Fitting a nanobody to the helix and strand surface of a STAS domain

The site considered here, on a STAS domain-containing protein from Comamonadaceae, poses a problem of mixed chemistry. A helix and a strand lie side by side, with apolar side chains interspersed among amides and charges, so a binder must cover the former without leaving the latter deprived of both water and partners.

Target sequence: MELDFRIEQKDAFAVVRVEGEPSLGQFQSFIQLMAVETSGWNVKRVLFDLRGVRSLTTFTEHYSVGEEAARQLRHLHRIASVVPADRITRASEKTAQASGLNLRVFTDEGPRSSGCSRERAAREFVAGRK

Starting nanobody (VHH) sequence: EVQLVESGGGLVQPGGSLRLSCAASGRTISTYTLAWYRQAPGKGRELVAGISSIGNAEYADSVKGRFTISRDNAKNTLYLQMNSLRPEDTAVYYCVAIPSLAGGPETLSSRDDPYWGQGTLVTVSS

Predicted structure:
Amino acid sequence: MELDFRIEQKDAFAVVRVEGEPSLGQFQSFIQLMAVETSGWNVKRVLFDLRGVRSLTTFTEHYSVGEEAARQLRHLHRIASVVPADRITRASEKTAQASGLNLRVFTDEGPRSSGCSRERAAREFVAGRK
Amino acid sequence: EVQLVESGGGLVQPGGSLRLSCAASGRTISTYTLAWYRQAPGKGRELVAGISSIGNAEYADSVKGRFTISRDNAKNTLYLQMNSLRPEDTAVYYCVAIPSLAGGPETLSSRDDPYWGQGTLVTVSS
């Protein structure tokens, strides 16, 4: 399968770890499935760990992902996405936020960023107070 | 451990109908989110339909109005009714079960991977 995932629940949020080389359509299918899965959750805060996703590297693909997230995940109160260090990432965040979704993308845009730093920041966002 | 076995696939003419079943064993799946995926020859897997533990269903745009997902928790079974079949529906259809976190008091810890069946082939051809 071009995309695998696993789900972990923490006290205040859930973590969904994703890996593989999905096409855009396959990743959109995954978002749709997550909408079904999360629609019944008591927890409305989710961290998507996308560091294992080795495809979807273009601006247009990221824009489309942001649109799908905005269509499907509005019931979630906070969403963090942790992405590979070398990704151009702001398109999905900007697109989702423009539609009112509380989603932030965590990447190595600064020289001090690391995988651990990205995940820690994402966890603080989904677990923290506004 | 959950094992999923699909059945009900076959050859059908365009406009025809088929009903797929997915029997689960090993554990009761009443609290699981269930889904059907399909994989056409030479293509990747795509979502067809999903149904939550409380019965909320969603469908891919390409099958809305033609396919109906349902579940029978007493029989530990997932169904897909496929009507008005088209050649583009030709694919191997897979059952998926996702352990649901809804209402659970404890962390579903280190390994909560989805379970996949082995697939059943549906061919829609004249």

Binding has not been measured, and all structures and outcomes described here are computed predictions. Numbering is sequential along each chain and follows no antibody scheme. Each step mutates the incumbent, the best binder so far, and is judged against it.

1. Ser52→Lys in CDR2 accompanies Ile98→Trp and Leu101→Val in CDR3. Ser52 grazes target Val36 and Ser39, Ile98 rests on target Phe5, Leu33 and Glu37, and Leu101 lies against target Gln9 and Trp41. With these mutations applied, predicted binding is greatly reduced, and the starting design stays. No reliable complex emerges. Tryptophan may be too large for the space between strand and helix, although its effect is not isolated.

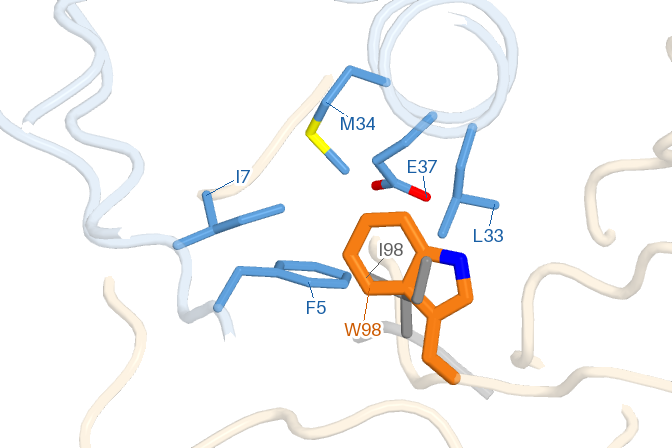
Ile98→Trp, with the old side chain in gray, the new one in orange, and target Phe5, Ile7, Leu33, Met34 and Glu37 in blue. Dashes in these pictures mark polar contacts in a single prediction; the text counts only contacts that most of the models share.

2. Thr33→Arg replaces a CDR1 residue that hydrogen-bonds to target Glu37, while Ile98→Leu reshapes the side chain on target Phe5, Leu33 and Glu37. The computed binding outcome, relative to the incumbent, is a large loss. The binder can no longer be placed with confidence. Arginine complements glutamate in charge, but is plausibly too long to reproduce threonine's close hydrogen bond.

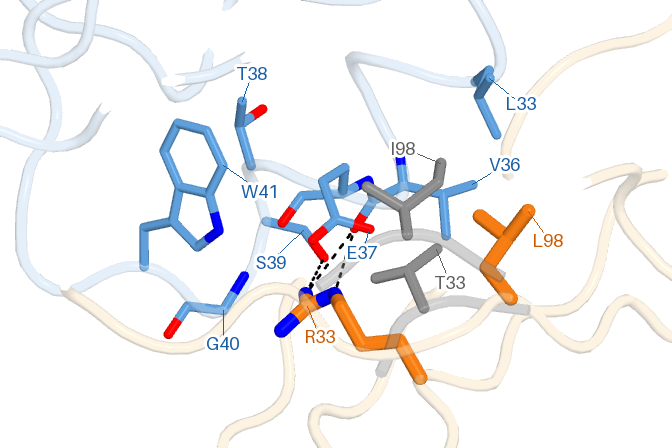
Thr33→Arg and Ile98→Leu beside target Leu33, Val36, Glu37 and Trp41.

3. Ile98→His, Gly104→Glu and Asp112→Leu all fall in CDR3. Ile98 spans target Phe5, Leu33 and Glu37, Gly104 has no stable partner, and Asp112 brushes target Arg6 and Ile7. Where these mutations are made, predicted affinity falls steeply. No dependable binding geometry results. A polar imidazole may suit the apolar surroundings of position 98 poorly, though either companion mutation could contribute.

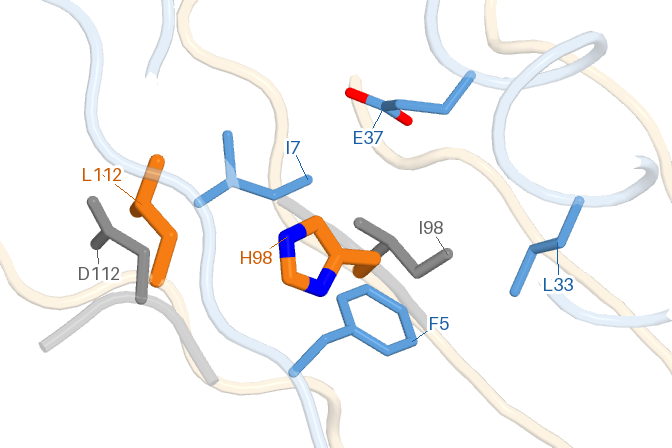
Ile98→His and Asp112→Leu, laid onto the earlier design's pose, with target Phe5, Ile7, Leu33 and Glu37.

4. Glu58→Phe alters a CDR2 residue resting on target Val36, while Gly104→Asn and Ser110→Glu alter CDR3 residues without lasting contacts. Computationally, this variant binds less favorably than the incumbent. Phe58 covers target Gln32 as well as Val36, and Glu110 forms a salt bridge with target Lys10, but framework Leu47 loses its backbone hydrogen bond to target Ser29 and its contact with Gln32. Those losses along the helix may outweigh the additions.

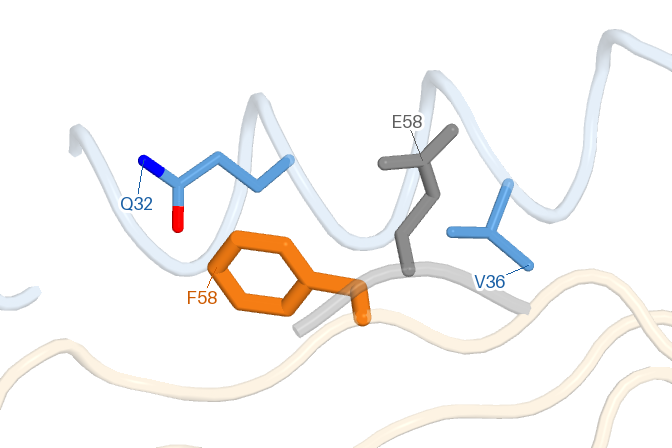
Glu58→Phe with target Gln32 and Val36.

5. Gly50→Ile in CDR2 is combined with Leu101→Phe and Ser110→Pro. Gly50 just reaches target Val36, Leu101 meets target Gln9 and Trp41, and Ser110 has no regular contact. The variant is predicted to be a far worse binder than the incumbent. With no trustworthy complex to inspect, crowding at positions 50 or 101 and proline's restriction of the loop backbone all remain possible causes.

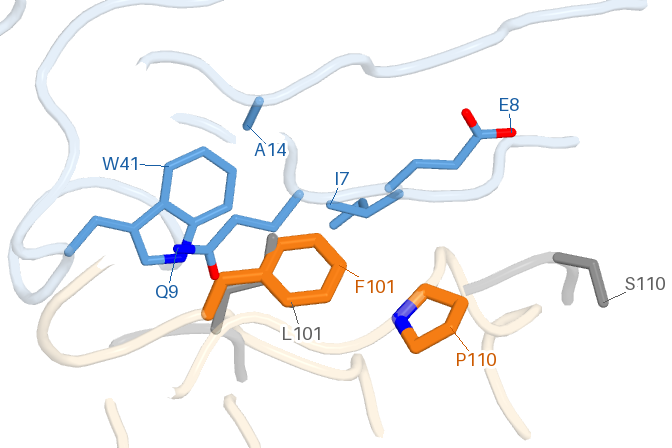
Leu101→Phe and Ser110→Pro, superimposed on the earlier design's pose, near target Ile7, Glu8, Gln9 and Trp41.

6. Ser52→Leu, Ile98→Phe and Leu101→Ile revisit the light touch on target Val36 and Ser39, the seat on Phe5, Leu33 and Glu37, and the contact with Gln9 and Trp41, respectively. Against the incumbent, the variant loses heavily on predicted affinity. Its position on the target is unresolved. As in step 1, residue 52 grows and residue 98 becomes aromatic, suggesting too much bulk at one or both.

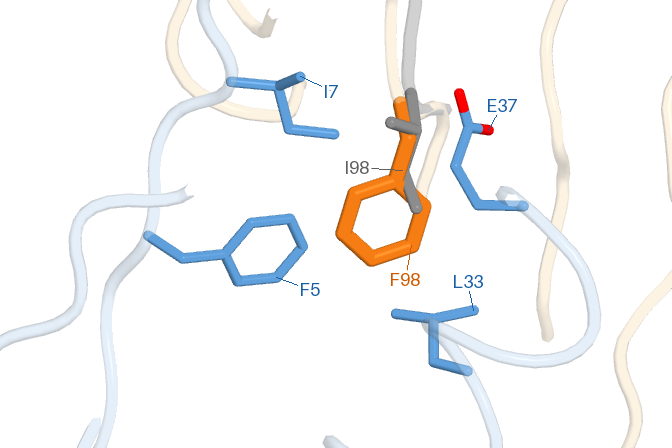
Ile98→Phe, laid onto the earlier design's pose, among target Phe5, Ile7, Leu33 and Glu37.

7. Ser52→Leu now accompanies Asp112→Tyr and Pro114→Val in CDR3. Ser52 skims target Val36 and Ser39, Asp112 skims Arg6 and Ile7, and Pro114 leans on Phe5. With these mutations applied, binding is expected to be much reduced. Again no credible complex forms. Since Ile98 is intact, the enlarged residue 52 is a candidate cause, as is a reshaped end of CDR3.

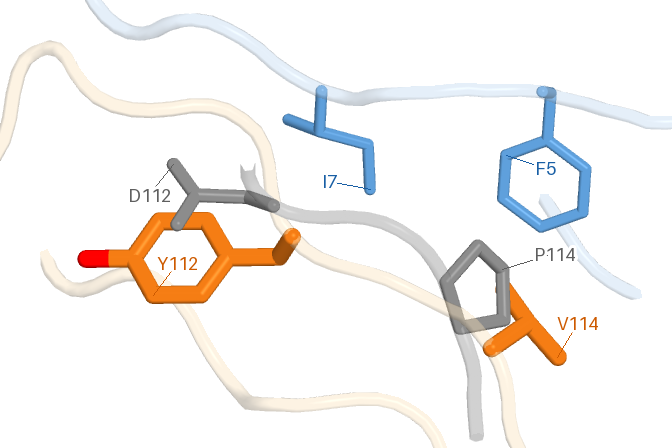
Asp112→Tyr and Pro114→Val beside target Phe5 and Ile7.

8. Glu58→Asp shortens the side chain on target Val36, Leu101→Asp charges the one on target Gln9 and Trp41, and Ala102→Tyr enlarges the one on target Gly40 and Trp41. The modelled binding outcome, compared with the incumbent, is a severe loss. No arrangement is reliable, but a carboxylate stripped of water or a crowded ring beside Trp41 could be costly.

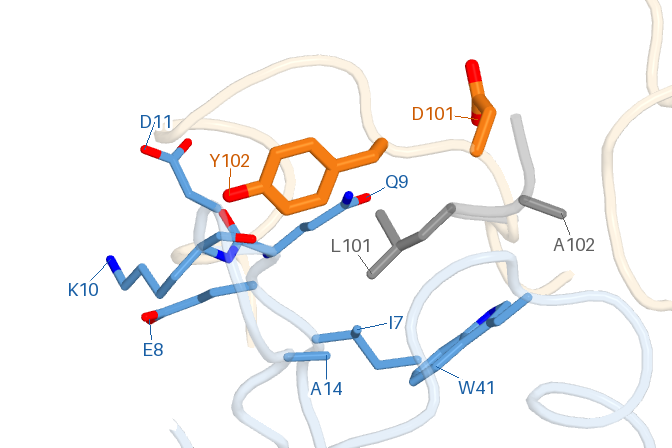
Ala102→Tyr and Leu101→Asp, overlaid on the earlier design's pose, with target Ile7 through Asp11 and Trp41.

9. Asn56→Glu changes a CDR2 residue at the fringe of target Val36 and Ser39. In CDR3, Thr107→Leu changes one grazing target Gln9, and Arg111→Lys one without a steady partner. Where these mutations are made, predicted affinity is roughly preserved, and the starting design remains the incumbent. Glu56 hydrogen-bonds to target Ser39, Leu107 disengages, and binder Leu108 meets Gln9. These peripheral exchanges appear to add little overall.

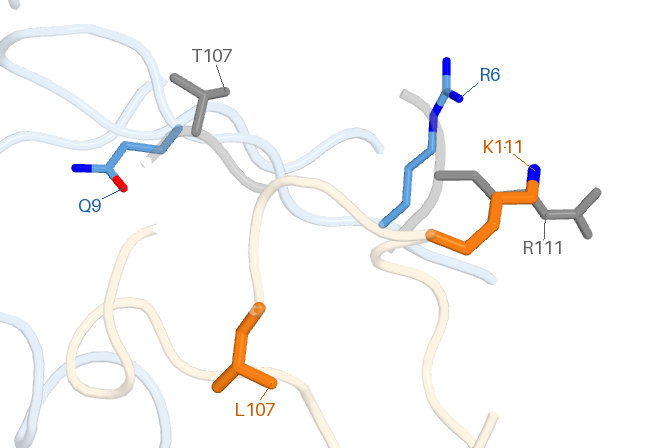
Arg111→Lys and Thr107→Leu with target Arg6 and Gln9.

10. Glu58→Phe, Ile98→Leu and Arg111→Lys are brought together. Glu58 contacts target Val36, Ile98 contacts target Phe5, Leu33 and Glu37, and Arg111 is unengaged. Computationally, the variant binds more favorably than the incumbent and replaces it. Phe58 spreads over target Gln32 and Val36, Leu98 keeps Phe5 and Leu33, and Lys111 lies against target Arg6. Broader coverage of the helix may help, this time without loss of binder Leu47's hydrogen bond. The setbacks of steps 2 and 4 therefore probably depend on the other mutations made there.

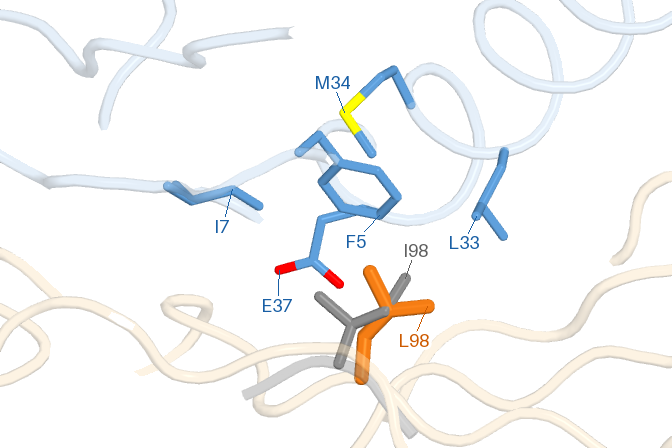
Ile98→Leu among target Phe5, Ile7, Leu33, Met34 and Glu37.

11. Leu98→Arg puts a charge on the residue covering target Phe5 and Leu33, and Pro105→Glu replaces a CDR3 proline that brushes target Gln9 and Lys10. The variant is modelled as a far worse binder than the incumbent and is discarded. The binder shifts, and Arg98 retains only Leu33. Binder Phe58 trades target Gln32 for Ala35 and Gln72, and binder Ser110 reaches Phe5, but framework Tyr37 leaves Leu33 and Leu47 loses its bond to target Ser29. A long, charged side chain in an apolar seat is the likeliest cause.

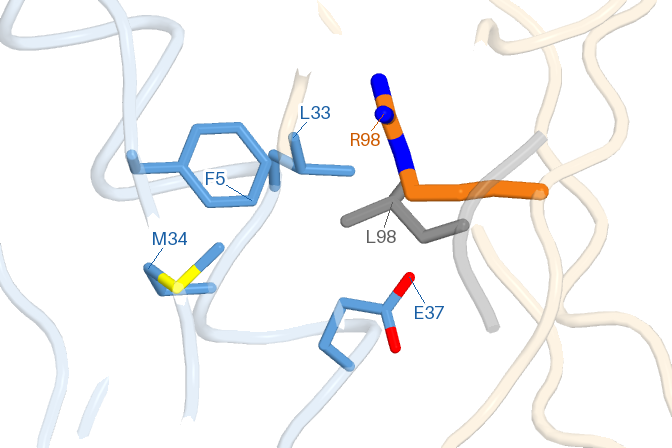
Leu98→Arg with target Phe5, Leu33, Met34 and Glu37.

12. Leu101→Gly removes the side chain lying on target Gln9 and Trp41, and Leu108→Ile changes the branching of the one on target Ile7. Against the incumbent, the variant wins on predicted affinity, and both mutations are carried forward. Gly101 makes a backbone hydrogen bond to target Lys10, while Ile108 has no persistent contact. Because side-chain packing is lost, the gain may come from a more flexible loop approaching the target with its backbone.

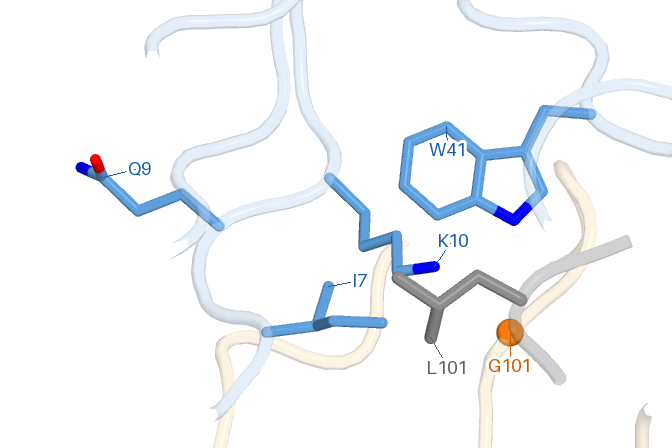
Leu101→Gly near target Ile7, Gln9, Lys10 and Trp41.

13. Gly101→Ala, Glu106→Phe and Pro114→Ala again remodel CDR3. Gly101 bonds to target Lys10, Glu106 lightly touches target Lys10 and Asp11, and Pro114 rests on target Phe5. With these mutations applied, predicted binding is enhanced, giving a new incumbent. The binder moves, and Phe106 forms a backbone-to-backbone hydrogen bond with target Gln9, while Ala101 only grazes Trp41 and Ala114 disengages. Binder Ile54, Phe58 and Thr107 gain target Gly40, Gln72 and Arg6, respectively, as binder Tyr37, Leu47 and Leu98 release Leu33. Pairing with the strand plausibly repays that loss, although no single mutation can be credited.

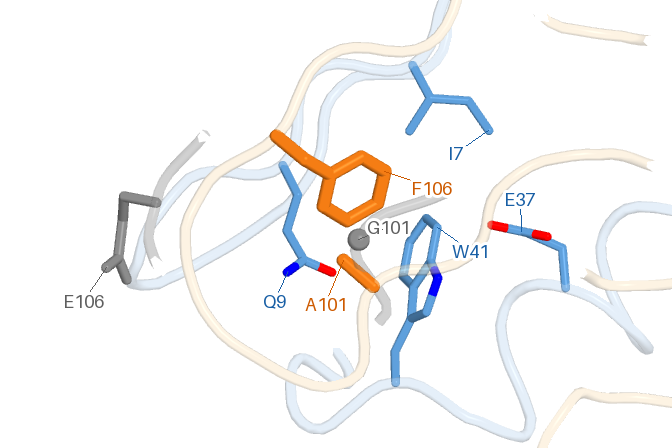
Glu106→Phe and Gly101→Ala, with the old binder laid onto the new pose, beside target Ile7, Gln9, Glu37 and Trp41.

14. Leu98→Ile, Phe106→Tyr and Lys111→Arg act on a leucine now against target Phe5 and Glu37, a phenylalanine backbone-paired with target Gln9, and a lysine salt-bridged to target Asp4. The computed binding outcome is essentially even, so the incumbent stays. Ile98 contacts target Leu33 instead, Tyr106 keeps the backbone bond, Arg111 bridges target Asp4 and Glu19, and binder Ser100 hydrogen-bonds to Glu37. Each replacement conserves its chemical class, which may explain the tie; the added polar contacts bring no evident net benefit.

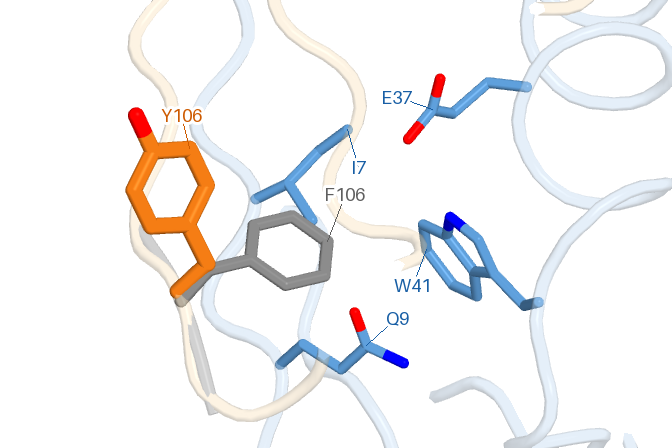
Phe106→Tyr with target Ile7, Gln9, Glu37 and Trp41.

15. Gly50→Ala adds a methyl group at the edge of target Val36, Phe58→Ser removes the ring covering target Gln32, Val36 and Gln72, and Phe106→Thr shrinks the residue paired with target Gln9. Where these mutations are made, modelled affinity is about maintained, and the incumbent is kept. Ala50 meets Val36, Ser58 hydrogen-bonds to Gln72, and Thr106 preserves the backbone bond. Binder Glu46 gains target Gly25, but binder Asp61 nears the like-charged target Glu68, and binder Thr33 and Ile54 lose Val36 and Gly40. Gains and losses seem to cancel.

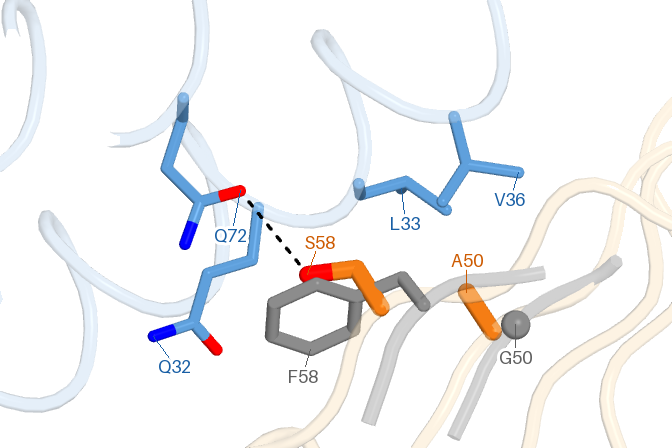
Phe58→Ser and Gly50→Ala beside target Gln32, Leu33, Val36 and Gln72.

16. Phe58→Glu, Leu98→Ile and Ile108→Leu restore starting residues. Phe58 covers target Gln32, Val36 and Gln72, Leu98 meets target Phe5 and Glu37, and Ile108 now lies on target Ile7 and pairs with its backbone. Computationally, the variant binds less favorably than the incumbent. Glu58 retains only Val36, Ile98 moves to target Leu33, and Leu108 keeps both Ile7 interactions while adding Phe5. Binder Leu47 regains Leu33, but Thr107 leaves target Arg6. Since Ile98 is tolerated in step 14, reduced coverage at position 58 is a reasonable, unproven explanation.

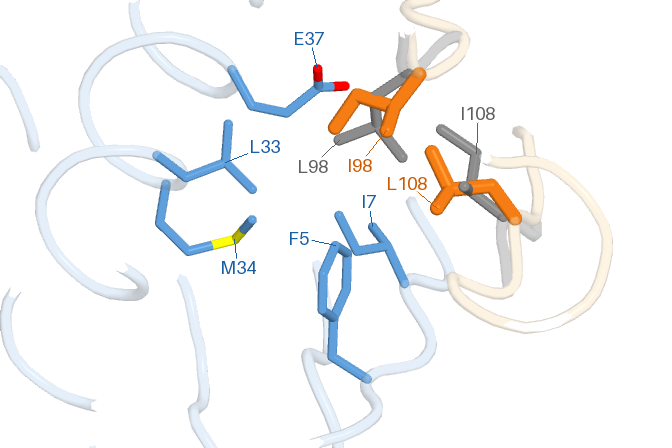
Ile108→Leu and Leu98→Ile among target Phe5, Ile7, Leu33, Met34 and Glu37.

The best design overall is that of step 13, which has a confidently modelled interface and is predicted to bind far better than the start. It carries Glu58→Phe, Ile98→Leu, Leu101→Ala, Glu106→Phe, Leu108→Ile, Arg111→Lys and Pro114→Ala.

Final sequence: EVQLVESGGGLVQPGGSLRLSCAASGRTISTYTLAWYRQAPGKGRELVAGISSIGNAFYADSVKGRFTISRDNAKNTLYLQMNSLRPEDTAVYYCVALPSAAGGPFTISSKDDAYWGQGTLVTVSS

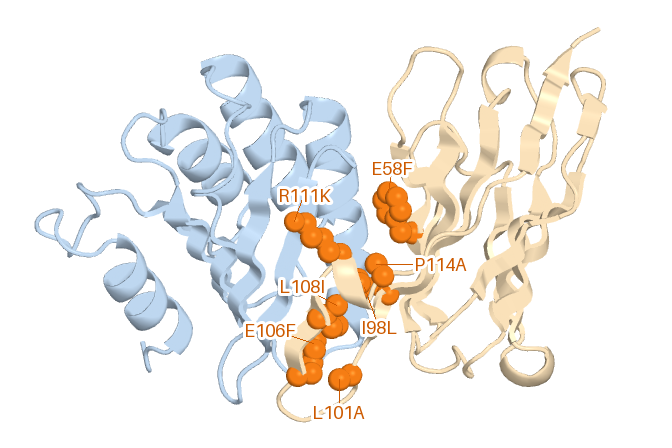
The whole final complex, with the target in pale blue, the binder in pale orange, and side chains that differ from the start as orange spheres.

Along the strand, the predictions favor backbone pairing of binder residues 106, 108 and 110 with target Gln9, Ile7 and Phe5. The bond at 106 persists with phenylalanine, tyrosine or threonine. An aliphatic side chain at 108 covers Ile7, Thr107 rests on target Arg6, and lysine or arginine at 111 complements target Asp4. Between strand and helix, the favored residue at binder position 98 is leucine or isoleucine.

Along the helix, the predictions favor keeping binder Thr33 bonded to target Glu37 and the Leu47 backbone bonded to target Ser29. Phenylalanine at 58 gives broad coverage, although serine is tolerated in a variant that also carries Ala50. Position 101 is best kept small. The changes to avoid, each seen only in combination, are aromatic or charged residues at 98, arginine at 33, and bulky side chains at 50, 52 and 102.